# Exploring a minibinder's interface with an MmcQ/YjbR protein

The target is an MmcQ/YjbR family DNA-binding protein from Pseudomonadota.

Target sequence: MPKSHDTVHAALKKFGLALPGAHSKSPWPEHDDLAVKDKTFAFMSVAGRPLHISCKLTVSRDEVLKMPFAKPTAYGLGKSGWVSMDFEGVDKPPAELLKRLLLESYRVVAPKKLVAQLEAEQPWTRMGVVR

Starting binder sequence: NEDIEELEELIEALPQDSPKRLSKDAMERIEELIKKLIRKAGGSNEKELEKMAKSIHEAMVKFSVNSDDDDDDDDDDAKDELAMMLMFFLKYIQ

This is the structural model for those sequences.
């Protein structure tokens, strides 16, 4: 597994935990997930393993599914907007894209009050921009 | 494996329709299948499997309790969470 996966994992975790009310949630032995108000908005692999991340994408789903690392999440979850992204065999996972997808998933999952707080403090997030 | 196939069918049913909560029969059958699969796996990773089973149980209890109709999208999120947990359990046990 390339070292870049751990670098991207750390960047995604740092970015995701900075979102209002975000916290780690690790009910799984091999998962390092991100949640808000106990609702998971990203299912993510642990550091030291090939990067895998699943996000709920109601806006970017069709565009992201054109990418070779993306598949609809199994068992009908893809119909709810969940997309699973597997980077095993990929040298450098696209950290900036994945931050934008984390933001989209957060905006879908989080309580409306927290999304409004985020967008008031960081208006560019309303358009899916990360800084 | 017939138990794995049955659990997969139960998982696929979760996001399909919009029941407000997990049925008692489905909850009992899912728990029965999880216990069977853990016993078949033996002791090689039993501690990790028991942790996953406990988390799944807690998610099923949360989904089986009545939710007020005034809650936004909470029912859809609970179904998604449970389905994801069961999917990862199946990946881990195989």
């Amino acid at each position: 597994m390339p070292k870049s996966h751990d670098t991207v994992h750390a960047a995604l975790k740092k970015f995701g935990l900075a979102l209002p009310g975000a916290h780690s949630k690790s009910p799984w032995p091999e998962h390092d997930d991100l949640a808000v108000k106990d609702k998971t908005f990203a299912f993510m692999s642990v550091a030291g393993r090939p990067l895998h991340i699943s996000c709920k994408l109601t806006v970017s789903r069709d565009e992201v599914l054109k990418m070779p690392f993306a598949k609809p999440t199994a068992y009908g979850l893809g119909k709810s907007g969940w997309v699973s992204m597997d980077f095993e065999g990929v040298d450098k996972p696209p950290a900036e894209l994945l931050k934008r997808l984390l933001l989209e998933s957060y905006r879908v999952v989080a309580p409306k009050k927290l999304v409004a707080q985020l967008e008031a403090e960081q208006p560019w997030t309303r358009m899916g921009v990360v800084r | 494996n017939e138990d794995i196939e049955e659990l997969e069918e139960l998982i696929e049913a979760l996001p399909q329709d919009s029941p407000k909560r997990l049925s008692k029969d489905a909850m009992e059958r899912i728990e029965e299948l999880i216990k069977k699969l853990i016993r078949k796996a033996g002791g090689s990773n039993e501690k990790e499997l028991e942790k996953m089973a406990k988390s799944i149980h807690e998610a099923m209890v949360k989904f089986s309790v009545n939710s007020d109709d005034d809650d936004d999208d909470d029912d859809d999120d609970a179904k998604d969470e449970l389905a994801m947990m069961l999917m990862f359990f199946l990946k881990y046990i195989q």

Every structure and binding outcome here is a computed prediction, not a measurement.

## 1. His57Tyr/Asp77Ala

If you try His57Tyr/Asp77Ala in the binder, what outcome do you anticipate? Essentially no change in predicted binding.

Position 57, in helix 3, makes no lasting target contact with either side chain. In helix 4, Asp77 forms salt bridges with target Lys39 and Lys56, whereas alanine only grazes Lys39. Those bridges appear dispensable, and the starting design remains the running best.

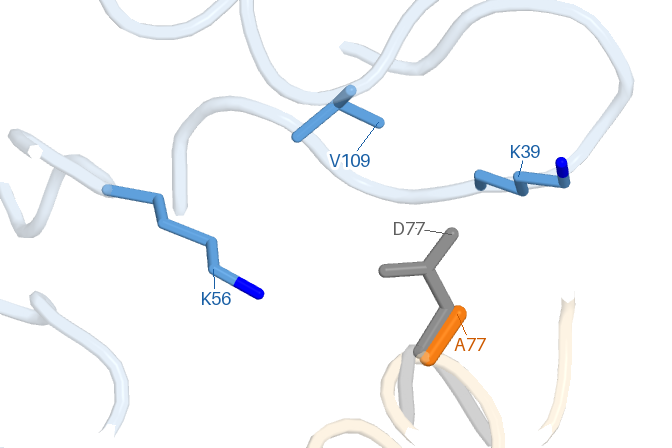
Asp77Ala is shown with target Lys39, Lys56 and Val109, with the old side chain gray, the new one orange and target residues blue. Here and below, any dashes link polar atoms that lie close in one sampled model; the discussion ignores those that don't recur across predictions.

## 2. Ile11Leu/Ala83Ser

Does the Ile11Leu/Ala83Ser candidate bind more tightly than the running best? No, modelled binding is essentially unchanged.

In helix 1, leucine rests against target Tyr75 as isoleucine does. In helix 4, serine retains alanine's contact with target Leu77. Similar sizes may explain the tolerance, and neither mutation is kept.

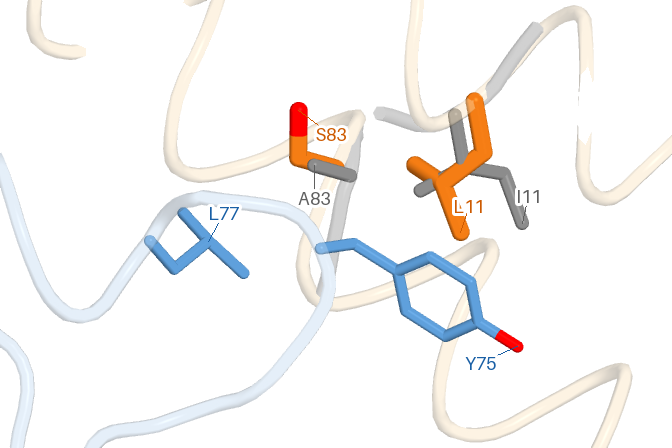
Ile11Leu/Ala83Ser is shown with target Tyr75 and Leu77.

## 3. Glu48Met

Is binding preserved, improved or reduced following Glu48Met? It is predicted to be preserved.

Either side chain at this helix 3 position lies against target Pro29, suggesting that the contact needs no charge. Elsewhere, binder Pro15 and Ile56 lose touch with target Gly76 and Trp28, respectively. Glu48 stays.

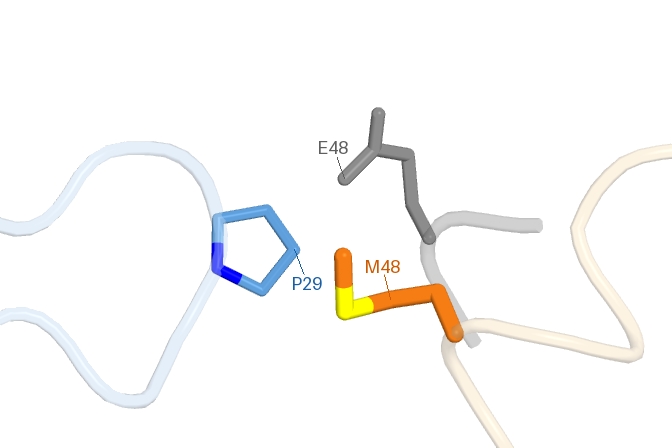
Glu48Met is shown with target Pro29.

## 4. Asp72Tyr/Asp74Asn

If Asp72Tyr/Asp74Asn goes into the binder, is the complex more or less stable? About equally stable, as modelled.

In the binder's acidic loop, Tyr72 gains a contact with target Lys39, while neutral Asn74 gives up a salt bridge to that lysine. The effects may cancel, or both may be small. The pair is dropped.

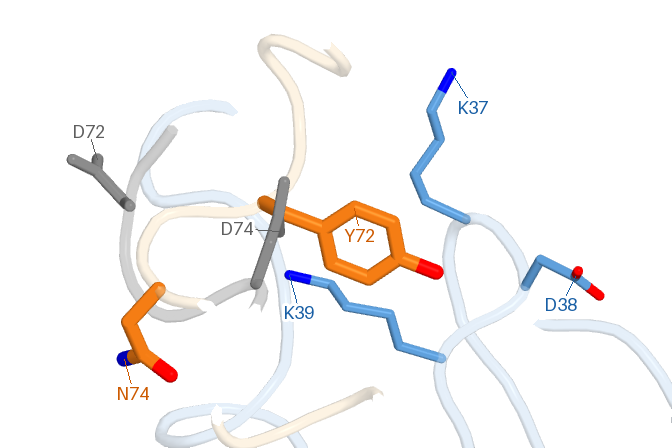
Asp72Tyr/Asp74Asn is shown with target Lys37, Asp38 and Lys39, with the old binder overlaid on the new pose.

## 5. Pro15Lys

What would you expect from Pro15Lys? Essentially no change in computed binding.

This loop proline touches target Gly76. The longer lysine also reaches target Leu77 and hydrogen-bonds to Ser80, but binder Asp80 loses its own bond to that serine. Exchanging partners plausibly gains little, and Pro15 stays.

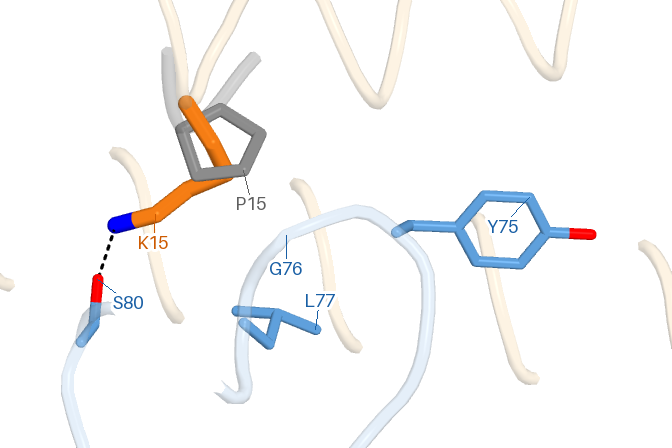
Pro15Lys is shown with target Tyr75, Gly76, Leu77 and Ser80.

## 6. Met85Tyr

Does the Met85Tyr candidate hold the target more tightly than the running best? Yes, it is predicted to bind far more tightly.

Met85, in helix 4, contacts only target Trp28, while tyrosine spans Pro27, Trp28 and Phe43. Its flat ring probably suits this cluster of nonpolar rings, outweighing hydrogen bonds lost elsewhere to target Ser80 and Thr40. This candidate becomes the running best.

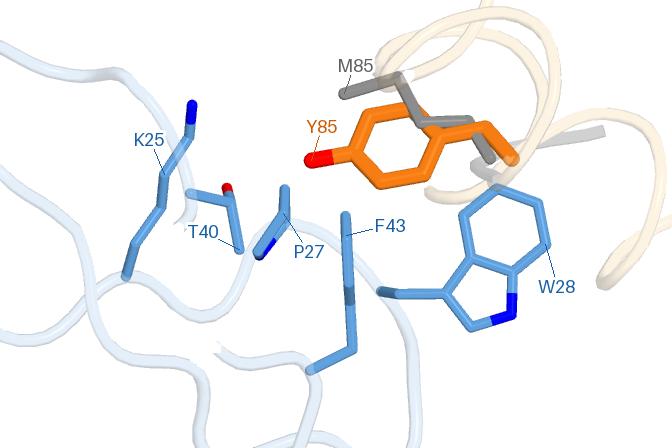
Met85Tyr is shown with target residues including Pro27, Trp28 and Phe43.

## 7. Phe88Met

Does Phe88Met preserve, improve or reduce binding? The prediction is that binding is preserved.

Phe88, a helical turn beyond binder Tyr85, meets target Trp28, His31 and Phe43. Methionine keeps Trp28 and His31, so a flexible hydrophobic chain seems an adequate substitute. Phe88 is retained.

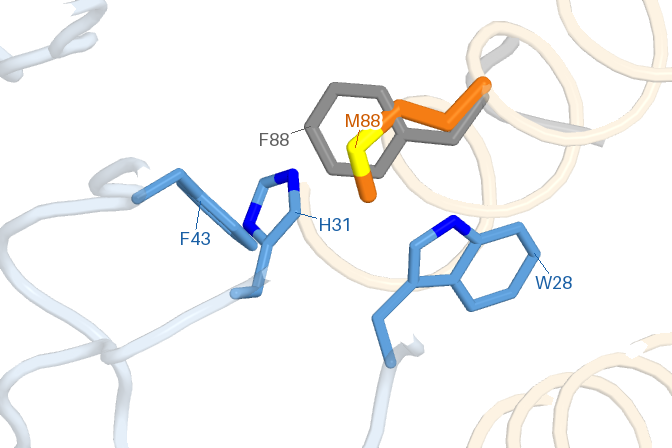
Phe88Met is shown with target Trp28, His31 and Phe43.

## 8. Lys62Asn/Asp80Ala

With Lys62Asn/Asp80Ala, is the complex more or less stable? Less stable, by prediction.

In helix 3, Asn62 loses lysine's salt bridge to target Asp38, though it also removes a like charge near target Lys25. In helix 4, Ala80 still touches target Trp82 but lacks aspartate's hydrogen bond to it, its salt bridge to Lys56 and its contact with Leu77. Lost polar pairings probably explain the decline, but neither mutation can be singled out. Both are discarded.

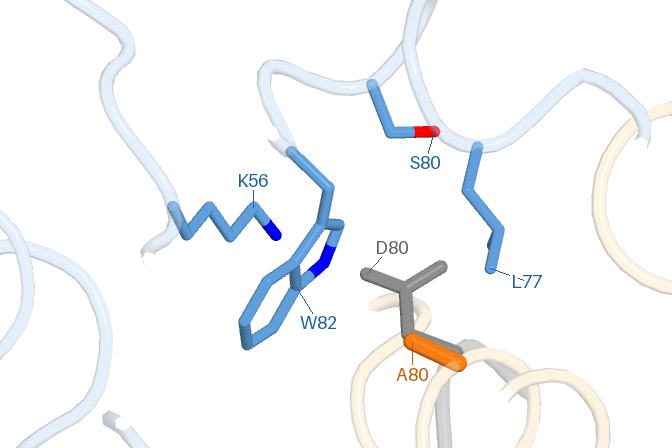
Asp80Ala is shown with target Lys56, Leu77, Ser80 and Trp82.

## 9. Met87Lys

If you try Met87Lys, what happens to binding? Essentially no change is predicted.

Both side chains reach from helix 4 to target Thr73, Ala74 and Tyr75. Lysine's long hydrocarbon stem can apparently stand in for methionine. The running best keeps Met87.

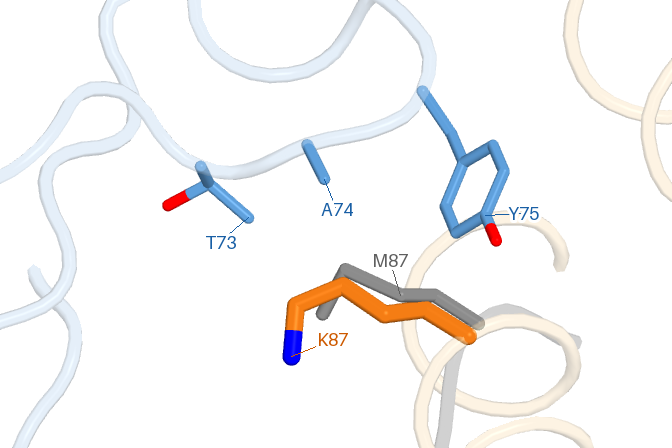
Met87Lys is shown with target Thr73, Ala74 and Tyr75.

## 10. Met84Leu

Does Met84Leu give tighter binding than the running best? No, computed binding is weaker.

Met84, in helix 4, sits among target Phe43, Thr73, Leu77 and Trp82. Leucine is also hydrophobic, but it is shorter and branched, and it no longer reaches Thr73. Reach and shape seem to matter here, so Met84 stays.

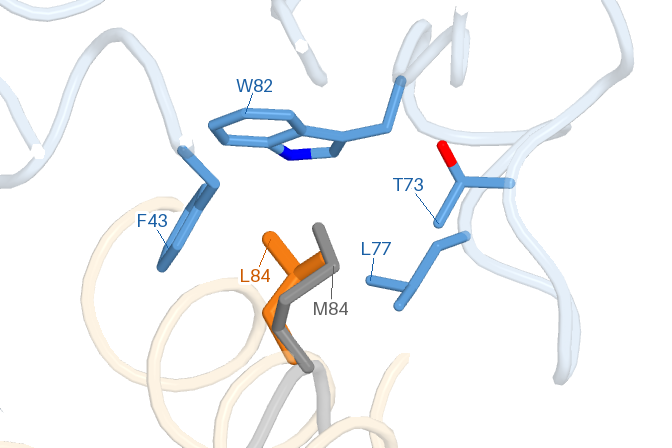
Met84Leu is shown with target Phe43, Thr73, Leu77 and Trp82.

## 11. Tyr92Lys

Is binding preserved, improved or reduced after Tyr92Lys? Predicted binding is improved.

Near the end of helix 4, Tyr92 has no consistent target partner, whereas lysine forms a salt bridge with target Glu30. That pairing is the likely benefit, perhaps helped by binder Glu81 regaining its hydrogen bond to target Thr40. Lys92 joins Tyr85 in the running best.

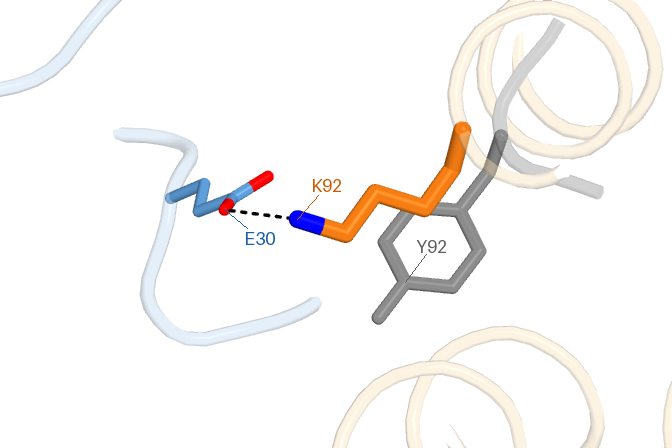
Tyr92Lys is shown with target Glu30.

## 12. Tyr85Trp

If Tyr85Trp goes in, is the complex more or less stable? The modelled complex is far less stable.

Tryptophan keeps tyrosine's contacts with target Pro27, Trp28 and Phe43 and adds Lys25, so contacts alone do not explain the drop. The larger ring may fit awkwardly between helix 4 and the target. Tyr85 stays.

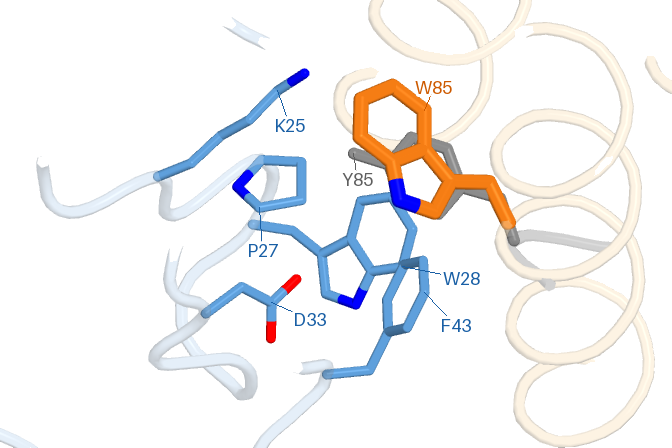
Tyr85Trp is shown with target Lys25, Pro27, Trp28, Asp33 and Phe43.

## 13. Asp77Gln

What do you anticipate from Asp77Gln? Predicted binding is essentially the same.

In the running best, Asp77 now leans on target Lys39 without a salt bridge. Glutamine keeps that contact and hydrogen-bonds to the backbone of target Thr40. Immobilizing a longer chain may offset the new bond, and the mutation is not kept.

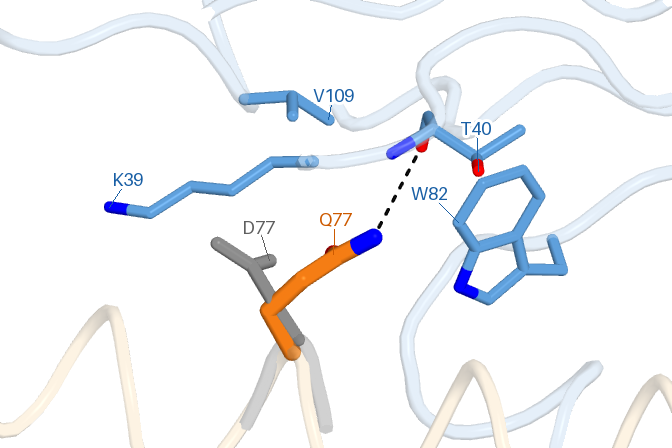
Asp77Gln is shown with target Lys39, Thr40, Trp82 and Val109.

## 14. Asp77Ser/Leu90Ile

Does the Asp77Ser/Leu90Ile candidate bind more tightly than the running best? Yes, tighter binding is predicted.

Both mutations lie in helix 4. Ser77 keeps the contact with target Lys39, while Ile90 only brushes target Tyr75, against which leucine packs. Binder Asp74 also loses its salt bridge to Lys39. These contacts do not explain the gain, and neither mutation is tested alone. Both are carried forward.

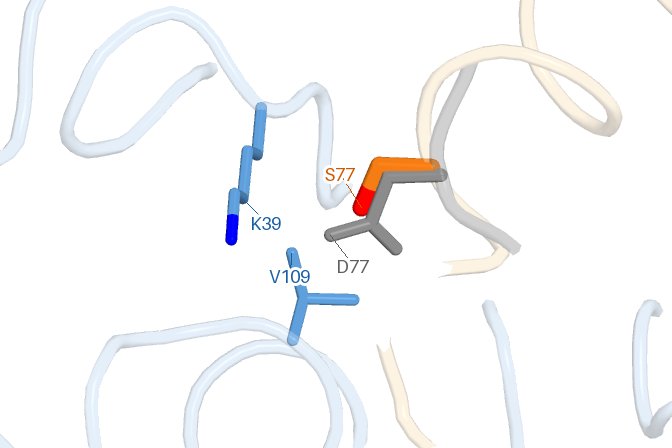
Asp77Ser is shown with target Lys39 and Val109.

## 15. Glu12Thr/Met87Lys

Following Glu12Thr/Met87Lys, is binding preserved, improved or reduced? Preserved, according to the prediction.

In helix 1, the shorter Thr12 gives up most of glutamate's contact with target Tyr75. Lys87 maintains methionine's contacts with target Thr73 and Tyr75, and binder Phe88 picks up target His52. This patch again seems tolerant, and the running best stands.

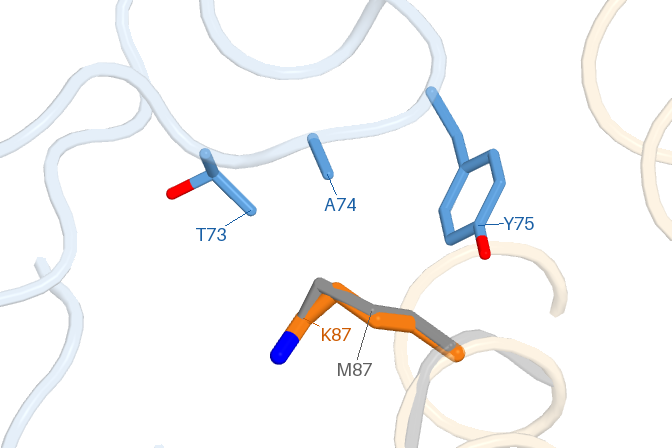
Met87Lys is shown with target Thr73, Ala74 and Tyr75.

## 16. Gln16Thr

Would Gln16Thr make the complex more or less stable? It is computed to be about equally stable.

Neither side chain at this loop position maintains contact with the target, which probably explains why the swap matters so little. Gln16 stays.

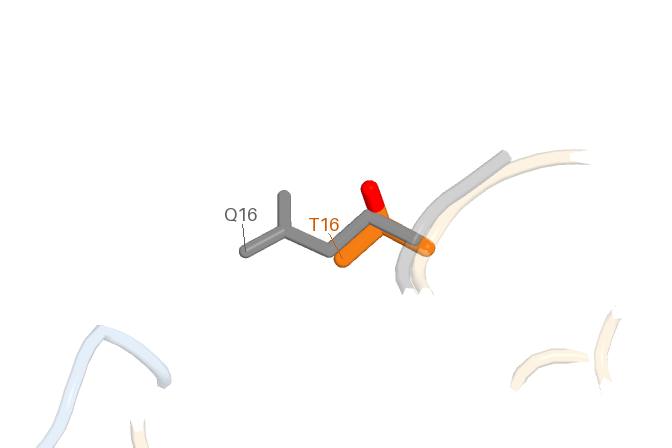
Gln16Thr is shown with no target residue near enough to draw.

## What does this target want from a binder?

The overall best is candidate 14, carrying Asp77Ser/Met85Tyr/Leu90Ile/Tyr92Lys. It is predicted to bind far better than the starting design, and its interface is modelled with confidence.

Final binder sequence: NEDIEELEELIEALPQDSPKRLSKDAMERIEELIKKLIRKAGGSNEKELEKMAKSIHEAMVKFSVNSDDDDDDDDDSAKDELAMYLMFFIKKIQ

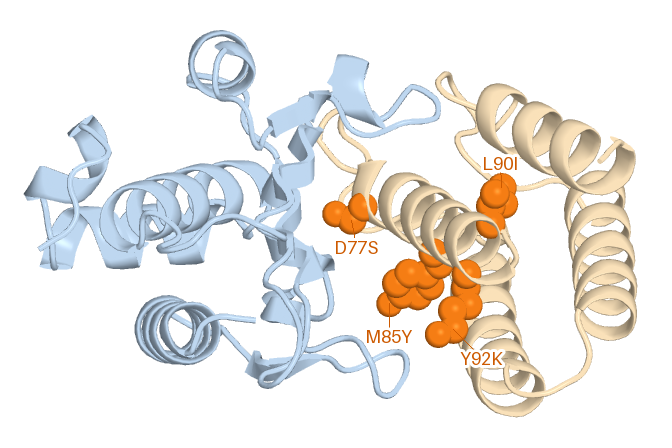
The final complex is shown with the target pale blue, the binder pale orange and side chains that differ from the start as orange spheres.

The predictions favor an interface carried mainly by a hydrophobic face of binder helix 4. Tyrosine at 85, against target Pro27, Trp28 and Phe43, gives the largest gain, and methionine at 84 suits the neighboring site that extends to target Thr73. Binder position 88 accepts phenylalanine or methionine, and 87 accepts methionine or lysine.

Around that face, they favor complementary charges: binder Lys92 with target Glu30 and, judged only together, binder Asp80 and Lys62 with target Lys56 and Asp38, respectively. Binder Glu81 pairs with target Lys25, although no candidate tests it. Position 77 needs no negative charge, and serine there is favored in combination with Ile90.

The predictions argue against tryptophan at binder position 85, leucine at 84, and removing the charges at 62 and 80 together. The mutations tried in helix 1 and the loops make little difference, even when they add contacts.